Substitutions in a minibinder against a DPANN group protein adenylyltransferase

The starting design was a 92-residue minibinder that laid two helices against a protein adenylyltransferase from the DPANN group. All structures and binding outcomes described here were computed, and none was measured in an experiment.

Target sequence: MEINKKRIIEELKGKKDELKERGVKRIGLFGSYVKENQNKNSDIDFLVEFENVSADNFFGVFFLLERLFNKKIDLIEIKNLRNELKNVLKEAQYVQI

Starting binder sequence: NEFARHFIRAAVAYINELIGEVKRDPSLDKNRRDIVVRLVESLASLFAGDPEIGRLFREILRDVEGVDPNDPEGFYRTLLAARARLLRQLAQ

In silico complex, binder last:
């Protein structure tokens, strides 16, 4: 199955209830998949904003995304998105939860 | 810091589960190694602003990435080492 930006966004929307249970306020796609220049080795890059980040909800969302897409994923919590990656906020495509 | 300690404890709990799984069923090694690599990459990113904790996860990442697939005990020993690193950090 081919994984692309449209499919990723659709899958995230389909998981809104589970993401909400895990305290997610919004989740965004950025990097090569949002730019649609990914290759077979590209990580799927996610931004996540939690109401209150914890080990339980971070690990929970990580494993949800791993199972859902079965590809290398990178999960960045927005509060830790500082100077070096600020342009990511502009390029990301978000799903509100 | 209390925030990092919660994540380290959660990582120890996950690694303890993995140790039991791969001891019982070594055919899981490749799949579980792949998951651990991705998880530890994400944790290293989460703690990139913390030199001590970020280094902890990057060192674990390097060890897991270096597992020899032809060594039947390689991943198991690497899990034991990762747990030791995490427990050492909690003891501080």
């Amino acid at each position: 199955m081919e994984i692309n930006k449209k499919r990723i966004i659709e899958e995230l929307k389909g998981k809104k209830d589970e993401l909400k249970e895990r305290g997610v306020k919004r989740i965004g796609l950025f990097g090569s998949y949002v730019k649609e220049n990914q290759n077979k080795n590209s990580d799927i890059d996610f931004l996540v904003e939690f109401e209150n980040v914890s080990a339980d909800n971070f690990f929970g969302v990580f494993f949800l995304l791993e199972r859902l897409f079965n590809k290398k994923i990178d999960l960045i919590e927005i509060k830790n998105l500082r100077n070096e990656l600020k342009n990511v906020l502009k390029e990301a495509q978000y799903v509100q939860i | 810091n209390e925030f990092a300690r919660h994540f380290i404890r959660a990582a120890v709990a996950y690694i303890n589960e993995l140790i039991g799984e791969v001891k019982r069923d070594p055919s899981l090694d490749k799949n579980r190694r792949d998951i651990v690599v991705r998880l530890v990459e994400s944790l290293a990113s989460l703690f990139a602003g913390d030199p001590e904790i970020g280094r902890l996860f990057r060192e674990i990442l390097r060890d897991v990435e270096g597992v020899d697939p032809n060594d039947p005990e390689g991943f198991y020993r690497t899990l034991l080492a990762a747990r030791a690193r995490l427990l050492r950090q909690l003891a501080q």

On binder helix 1, F3 rested on target V53, while F7 lay against target S54, A55, F58 and F59. Binder A10 and Y14 met target F59 and F63, respectively. On helix 2, binder I35, L39, L43 and L46 together covered the target's helical phenylalanines F58, F59, F62 and F63. Binder R38 lay against target F62, E66 and K72, forming a salt bridge with E66. Binder S42 sat on target F58 and F62 and hydrogen-bonded to the backbone of target L75, and the backbone of binder L46 hydrogen-bonded to target N80.

Each variant was made from the best design so far, called the parent, and compared with it. All substitutions were in the binder.

Variant 1. D34->M/E41->K replaced two acidic residues on helix 2, neither in steady contact with the target. Carrying both, the binder formed a predicted interaction far stronger than that of the starting design. M34 lay against target K72, K41 formed a salt bridge with target D74, and binder S42 gained packing against target L75. A complementary charge and a nonpolar partner for the target lysine's stem could both have helped, but their effects were not separated. This variant became the parent.

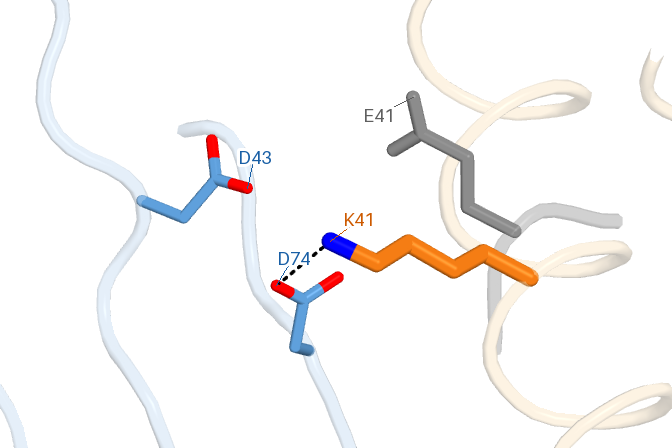
Binder E41->K beside target D43 and D74, with the old side chain in gray, the new one in orange and target residues in blue. Here and below, any dashes link polar atoms that lie close in one sampled model; some don't hold up in repeat predictions, and the text doesn't count them.

Variant 2. S42->F put an aromatic ring on helix 2, where serine had touched target F58 and L75 and hydrogen-bonded to the L75 backbone. As a result, predicted affinity fell sharply. The binder could no longer be placed on the target with confidence. Phenylalanine has no hydroxyl for that bond and was probably too large for the space.

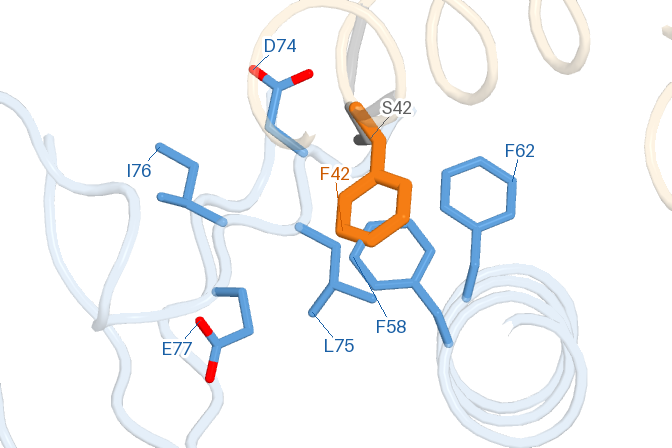
Binder S42->F, laid onto the parent's pose, with target F58, F62, D74, L75, I76 and E77.

Variant 3. S42->T kept a hydroxyl beside target F58 and L75 and added a methyl group. Following this substitution, the modelled complex showed severely impaired binding. No reliable binding arrangement emerged. Together with the phenylalanine result, this suggested a site too tight for even one extra branch.

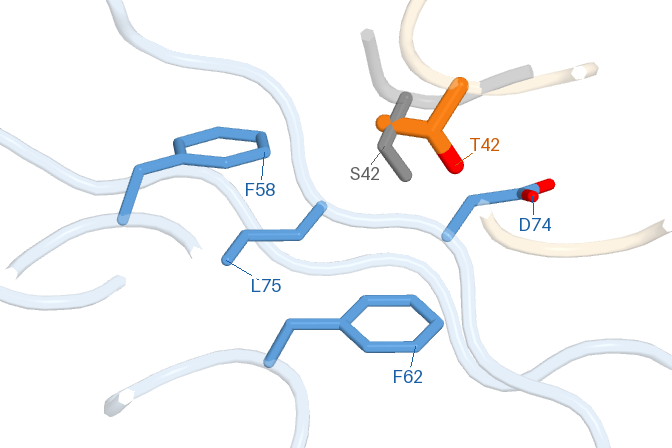
Binder S42->T with target F58, F62, D74 and L75.

Variant 4. L46->M changed a helix 2 leucine that lay against target F58 and E77 and hydrogen-bonded through its backbone to target N80. Introducing it greatly decreased the binder's predicted affinity. M46 touched target F58 and N80, but the E77 contact and the hydrogen bond were gone, as was the packing of binder S42 against target L75. Leucine's branched shape may have seated this stretch of helix better than a flexible chain could.

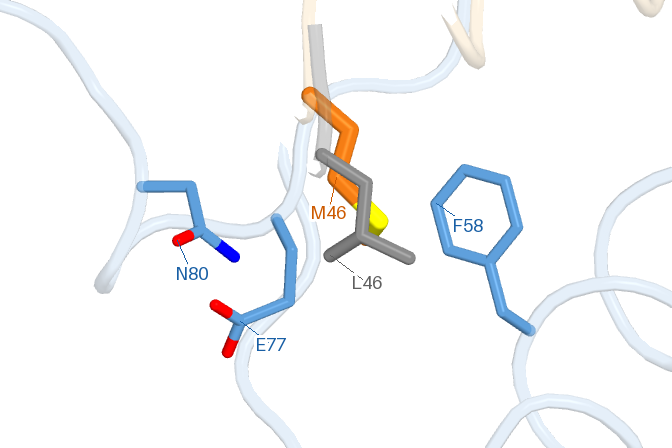
Binder L46->M with target F58, E77 and N80.

Variant 5. L39->M altered the helix 2 residue that rested on target F59 and F62. In models of the complex, this variant bound far less favorably than the parent. Its position on the target was too uncertain to assign contacts. Since methionine is also hydrophobic and similar in size, the two rings probably favored leucine's particular shape.

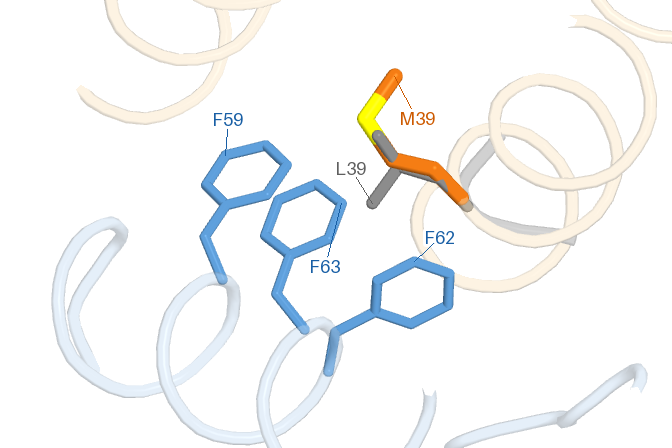
Binder L39->M with target F59, F62 and F63.

Variant 6. I35->K placed a positive charge on helix 2, where the parent's isoleucine lay against target E66. The resulting binder was expected to bind much less avidly than the parent. K35 only grazed target F62 and E66 and formed no salt bridge. Binder F7 also lost contact with target F59, and binder L46 lost its hydrogen bond to target N80. Compact packing seemed to matter more here than an opposite charge.

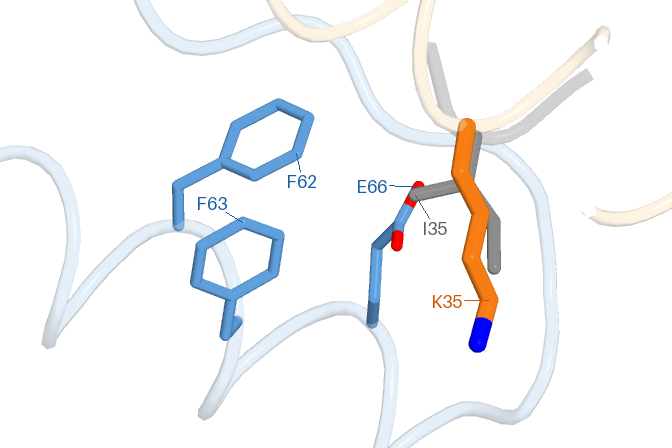
Binder I35->K with target F62, F63 and E66.

Variant 7. I35->M/L43->W changed two helix 2 residues, the isoleucine against target E66 and the leucine against target F58 and F59. With this pair, the binder's computed interaction was far weaker than the parent's. The model offered no dependable placement. Tryptophan may have crowded the target rings, though this variant could not assign the loss to either substitution.

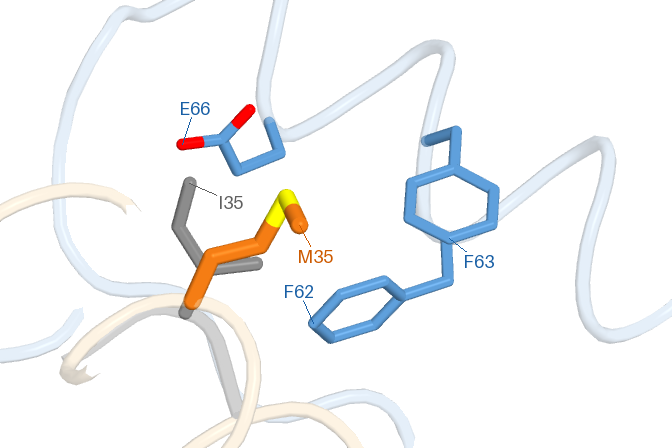
Binder I35->M, one substitution of the pair, with target F62, F63 and E66.

Variant 8. Y14->V shortened the helix 1 side chain that leaned on target F63. As a result, predicted affinity decreased. V14 touched target F59 and F63, and binder L39 also reached F63, but the hydrogen bond from binder L46 to target N80 disappeared. The smaller side chain may have let the binder shift at the expense of the other end of the interface.

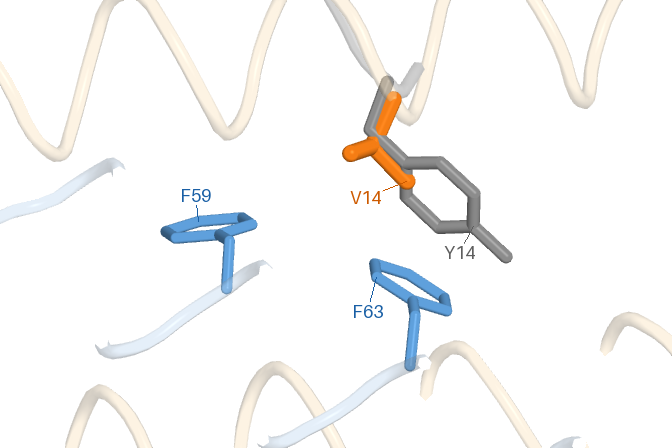
Binder Y14->V with target F59 and F63.

Variant 9. F7->L removed the helix 1 ring that spanned target S54, A55, F58 and F59. Following the change, predicted binding was greatly impaired. No trustworthy structure of the complex was obtained. Leucine presumably could not reproduce the reach and flat aromatic face that had served four target residues at once.

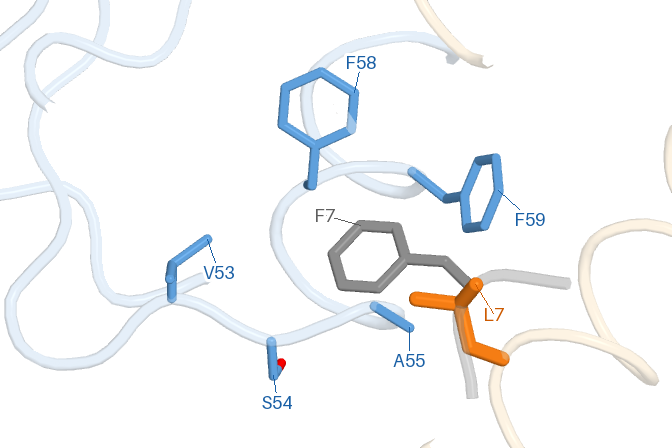
Binder F7->L with target V53, S54, A55, F58 and F59.

Variant 10. I35->M, now on its own, replaced the isoleucine resting on target E66. Introducing it sharply lowered computed affinity. M35 made only glancing contact with target F62, F63 and E66. Binder S42 lost its packing against target L75, and binder L46 its hydrogen bond to target N80. As with lysine, a long, flexible chain seemed a poor substitute for a compact, branched one. Because this substitution alone caused a large loss, the effect of L43->W in variant 7 remained unresolved.

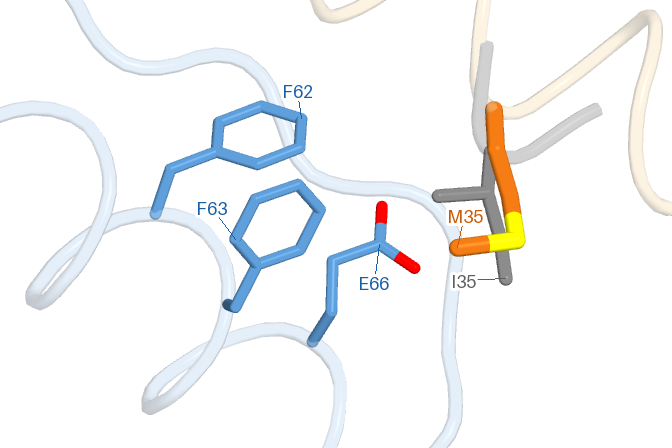
Binder I35->M alone, with target F62, F63 and E66.

Variant 11. L39->A trimmed the side chain lying on target F59 and F62 to a methyl group. In the modelled complex, the variant bound much less favorably than the parent. Its orientation could not be established. Alanine probably left a gap against the rings, which agreed with the methionine result in suggesting that both leucine's bulk and its shape mattered.

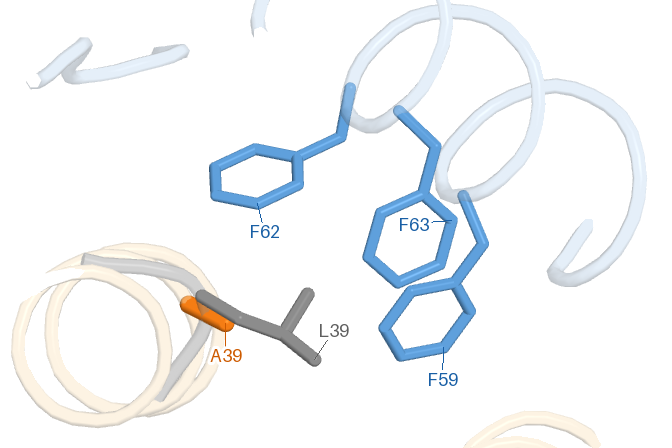
Binder L39->A with target F59, F62 and F63.

Variant 12. H6->Y enlarged a helix 1 residue that only brushed target A55. This binder was predicted to hold the target far less avidly than the parent did. Yet Y6 lay against target S54 and A55, binder L46 gained packing against target N80, and binder A48 reached target R82. These added contacts did not explain the loss.

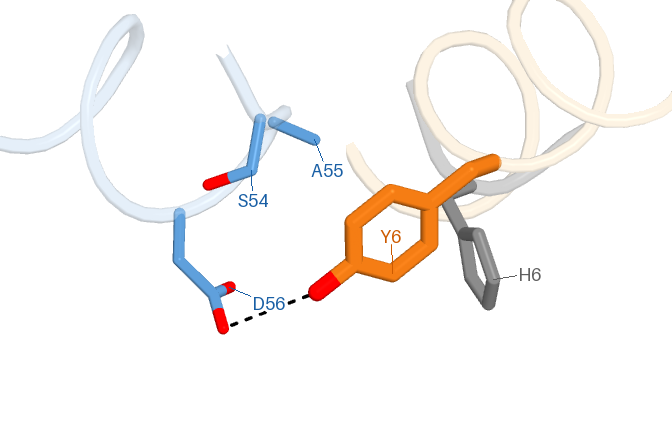
Binder H6->Y with target S54, A55 and D56.

Variant 13. L46->S put a small polar residue in place of the leucine that touched target F58 and E77 and made a backbone hydrogen bond to target N80. Carrying it, the binder formed a much weaker predicted interaction than the parent. No convincing placement was found. Serine likely left target F58 poorly covered, and with methionine also disfavored, the site appeared to prefer a branched hydrophobic side chain.

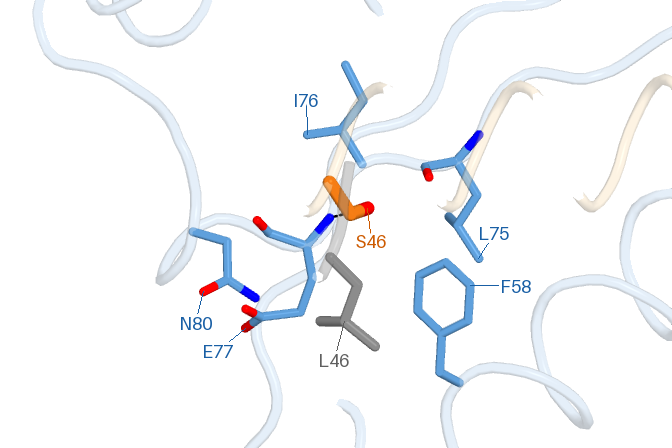
Binder L46->S with target F58, L75, I76, E77 and N80.

Variant 14. A11->L added nonpolar bulk on helix 1, where alanine had only skimmed target F59. As a result, computed affinity increased. L11 still made little contact with that ring, but binder L39 gained packing against target F63. The benefit may have been indirect, arising from altered packing between the binder's helices. This variant became the parent, with L11 joining M34 and K41.

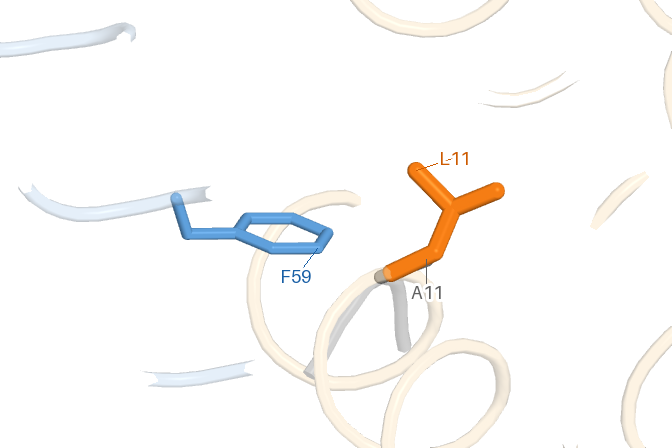
Binder A11->L with target F59.

Variant 15. R38->D reversed a charge on helix 2, where the parent's arginine formed salt bridges with target D43 and D74 and lay against target F62 and K72. Following the reversal, predicted binding was about unchanged. D38 kept both packing contacts, formed a salt bridge with target K72 and hydrogen-bonded to the backbone of target I73. However, binder K41 lost its packing and salt bridge with target D74. Gains and losses plausibly cancelled, and the parent was retained.

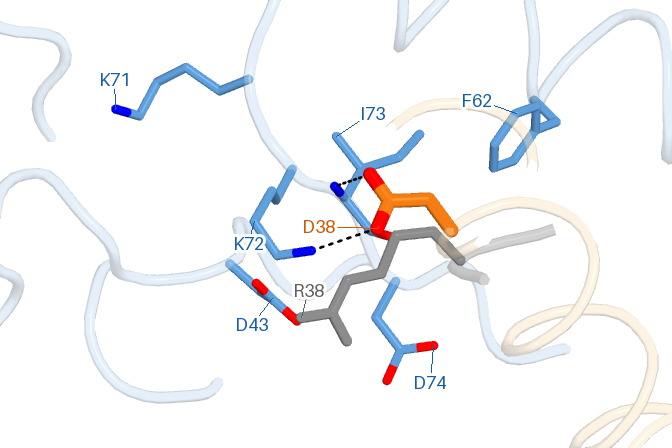
Binder R38->D with target D43, F62, K71, K72, I73 and D74.

Variant 16. A10->E/Y14->F changed two helix 1 residues that touched target F59 and F63, respectively. Introducing the pair decreased predicted affinity. Both contacts persisted, but E10 sat near the negatively charged target D56, and binder L39 lost contact with target F63. Repulsion between the acids was a plausible cause, although a cost from removing the tyrosine hydroxyl could not be excluded.

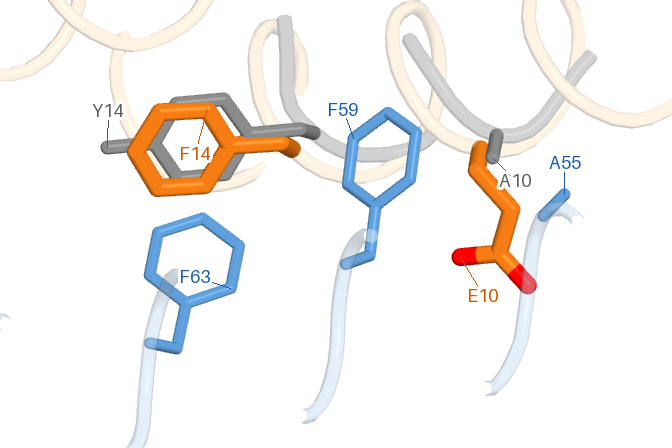
Binder A10->E/Y14->F with target A55, F59 and F63.

Variant 17. R38->G removed the side chain that bridged to target D43 and D74 and rested on target F62 and K72. In models of the complex, this variant bound more favorably than the parent. G38 scarcely contacted target F62, K72 and I73, and binder L39 lost target F63. However, binder N31 gained a hydrogen bond to target N70, binder M34 reached target K71, and binder V37 met target K72. Glycine usually destabilizes helices, but here the lack of a side chain may have let helix 2 settle closer to the target loop. This variant became the parent.

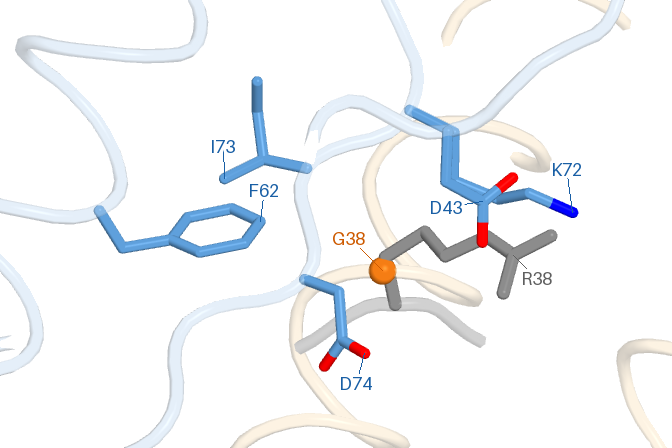
Binder R38->G with target D43, F62, K72, I73 and D74.

Variant 18. A10->W/M34->A enlarged the helix 1 residue on target F59 and shortened the helix 2 residue on target K71 and K72. This binder was expected to bind less avidly than the parent. W10 touched target A55 and F59, and binder L39 regained target F63. A34, though, hardly reached target K72, and binder N31 lost its hydrogen bond to target N70. A looser hold on the loop may have been responsible, but the tryptophan's effect was not isolated.

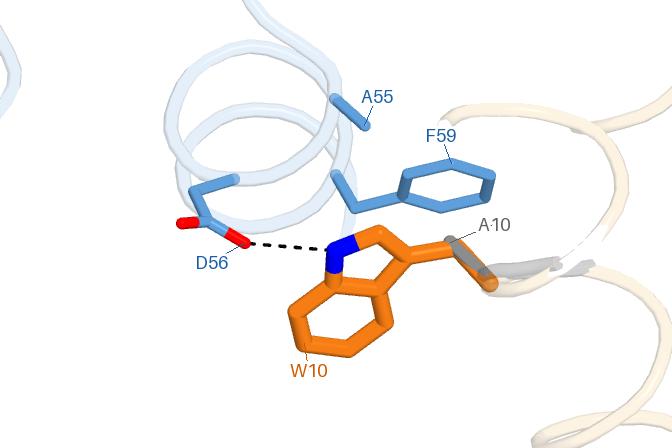
Binder A10->W with target A55, D56 and F59.

The best design overall was variant 17, which carried A11->L/D34->M/R38->G/E41->K. Its interface was modelled with confidence, and it was predicted to bind far better than the starting design.

Final binder sequence: NEFARHFIRALVAYINELIGEVKRDPSLDKNRRMIVVGLVKSLASLFAGDPEIGRLFREILRDVEGVDPNDPEGFYRTLLAARARLLRQLAQ

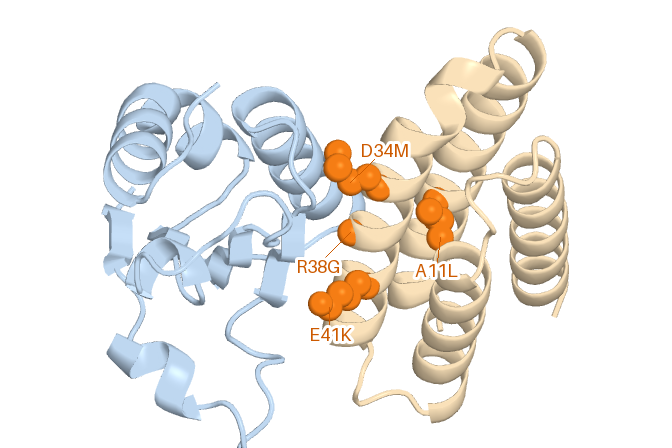
The whole final complex, with the target in pale blue, the binder in pale orange and the side chains that differ from the start as orange spheres.

The predictions favored a closely fitted hydrophobic surface over target F58, F59, F62 and F63. On the binder, this meant an aromatic ring at position 7, leucines at 39 and 46, and tyrosine over valine at 14. Binder F3, A10 and L43 completed the surface, although none was varied alone. Position 35 favored compact isoleucine against target E66, and position 42 favored serine, small and able to hydrogen-bond to the backbone of target L75.

Around that core, the predictions favored binder M34 and K41 as a pair, the methionine against target K71 and K72 and the lysine near target D43 and D74. They also favored leucine at binder position 11 and glycine at 38, both apparently acting through other residues. They disfavored enlarging binder S42, shrinking F7, Y14, L39 or L46, replacing I35, L39 or L46 with flexible chains, and placing tyrosine at position 6. An acidic residue near target D56 also looked best avoided, though that evidence came only from a paired substitution.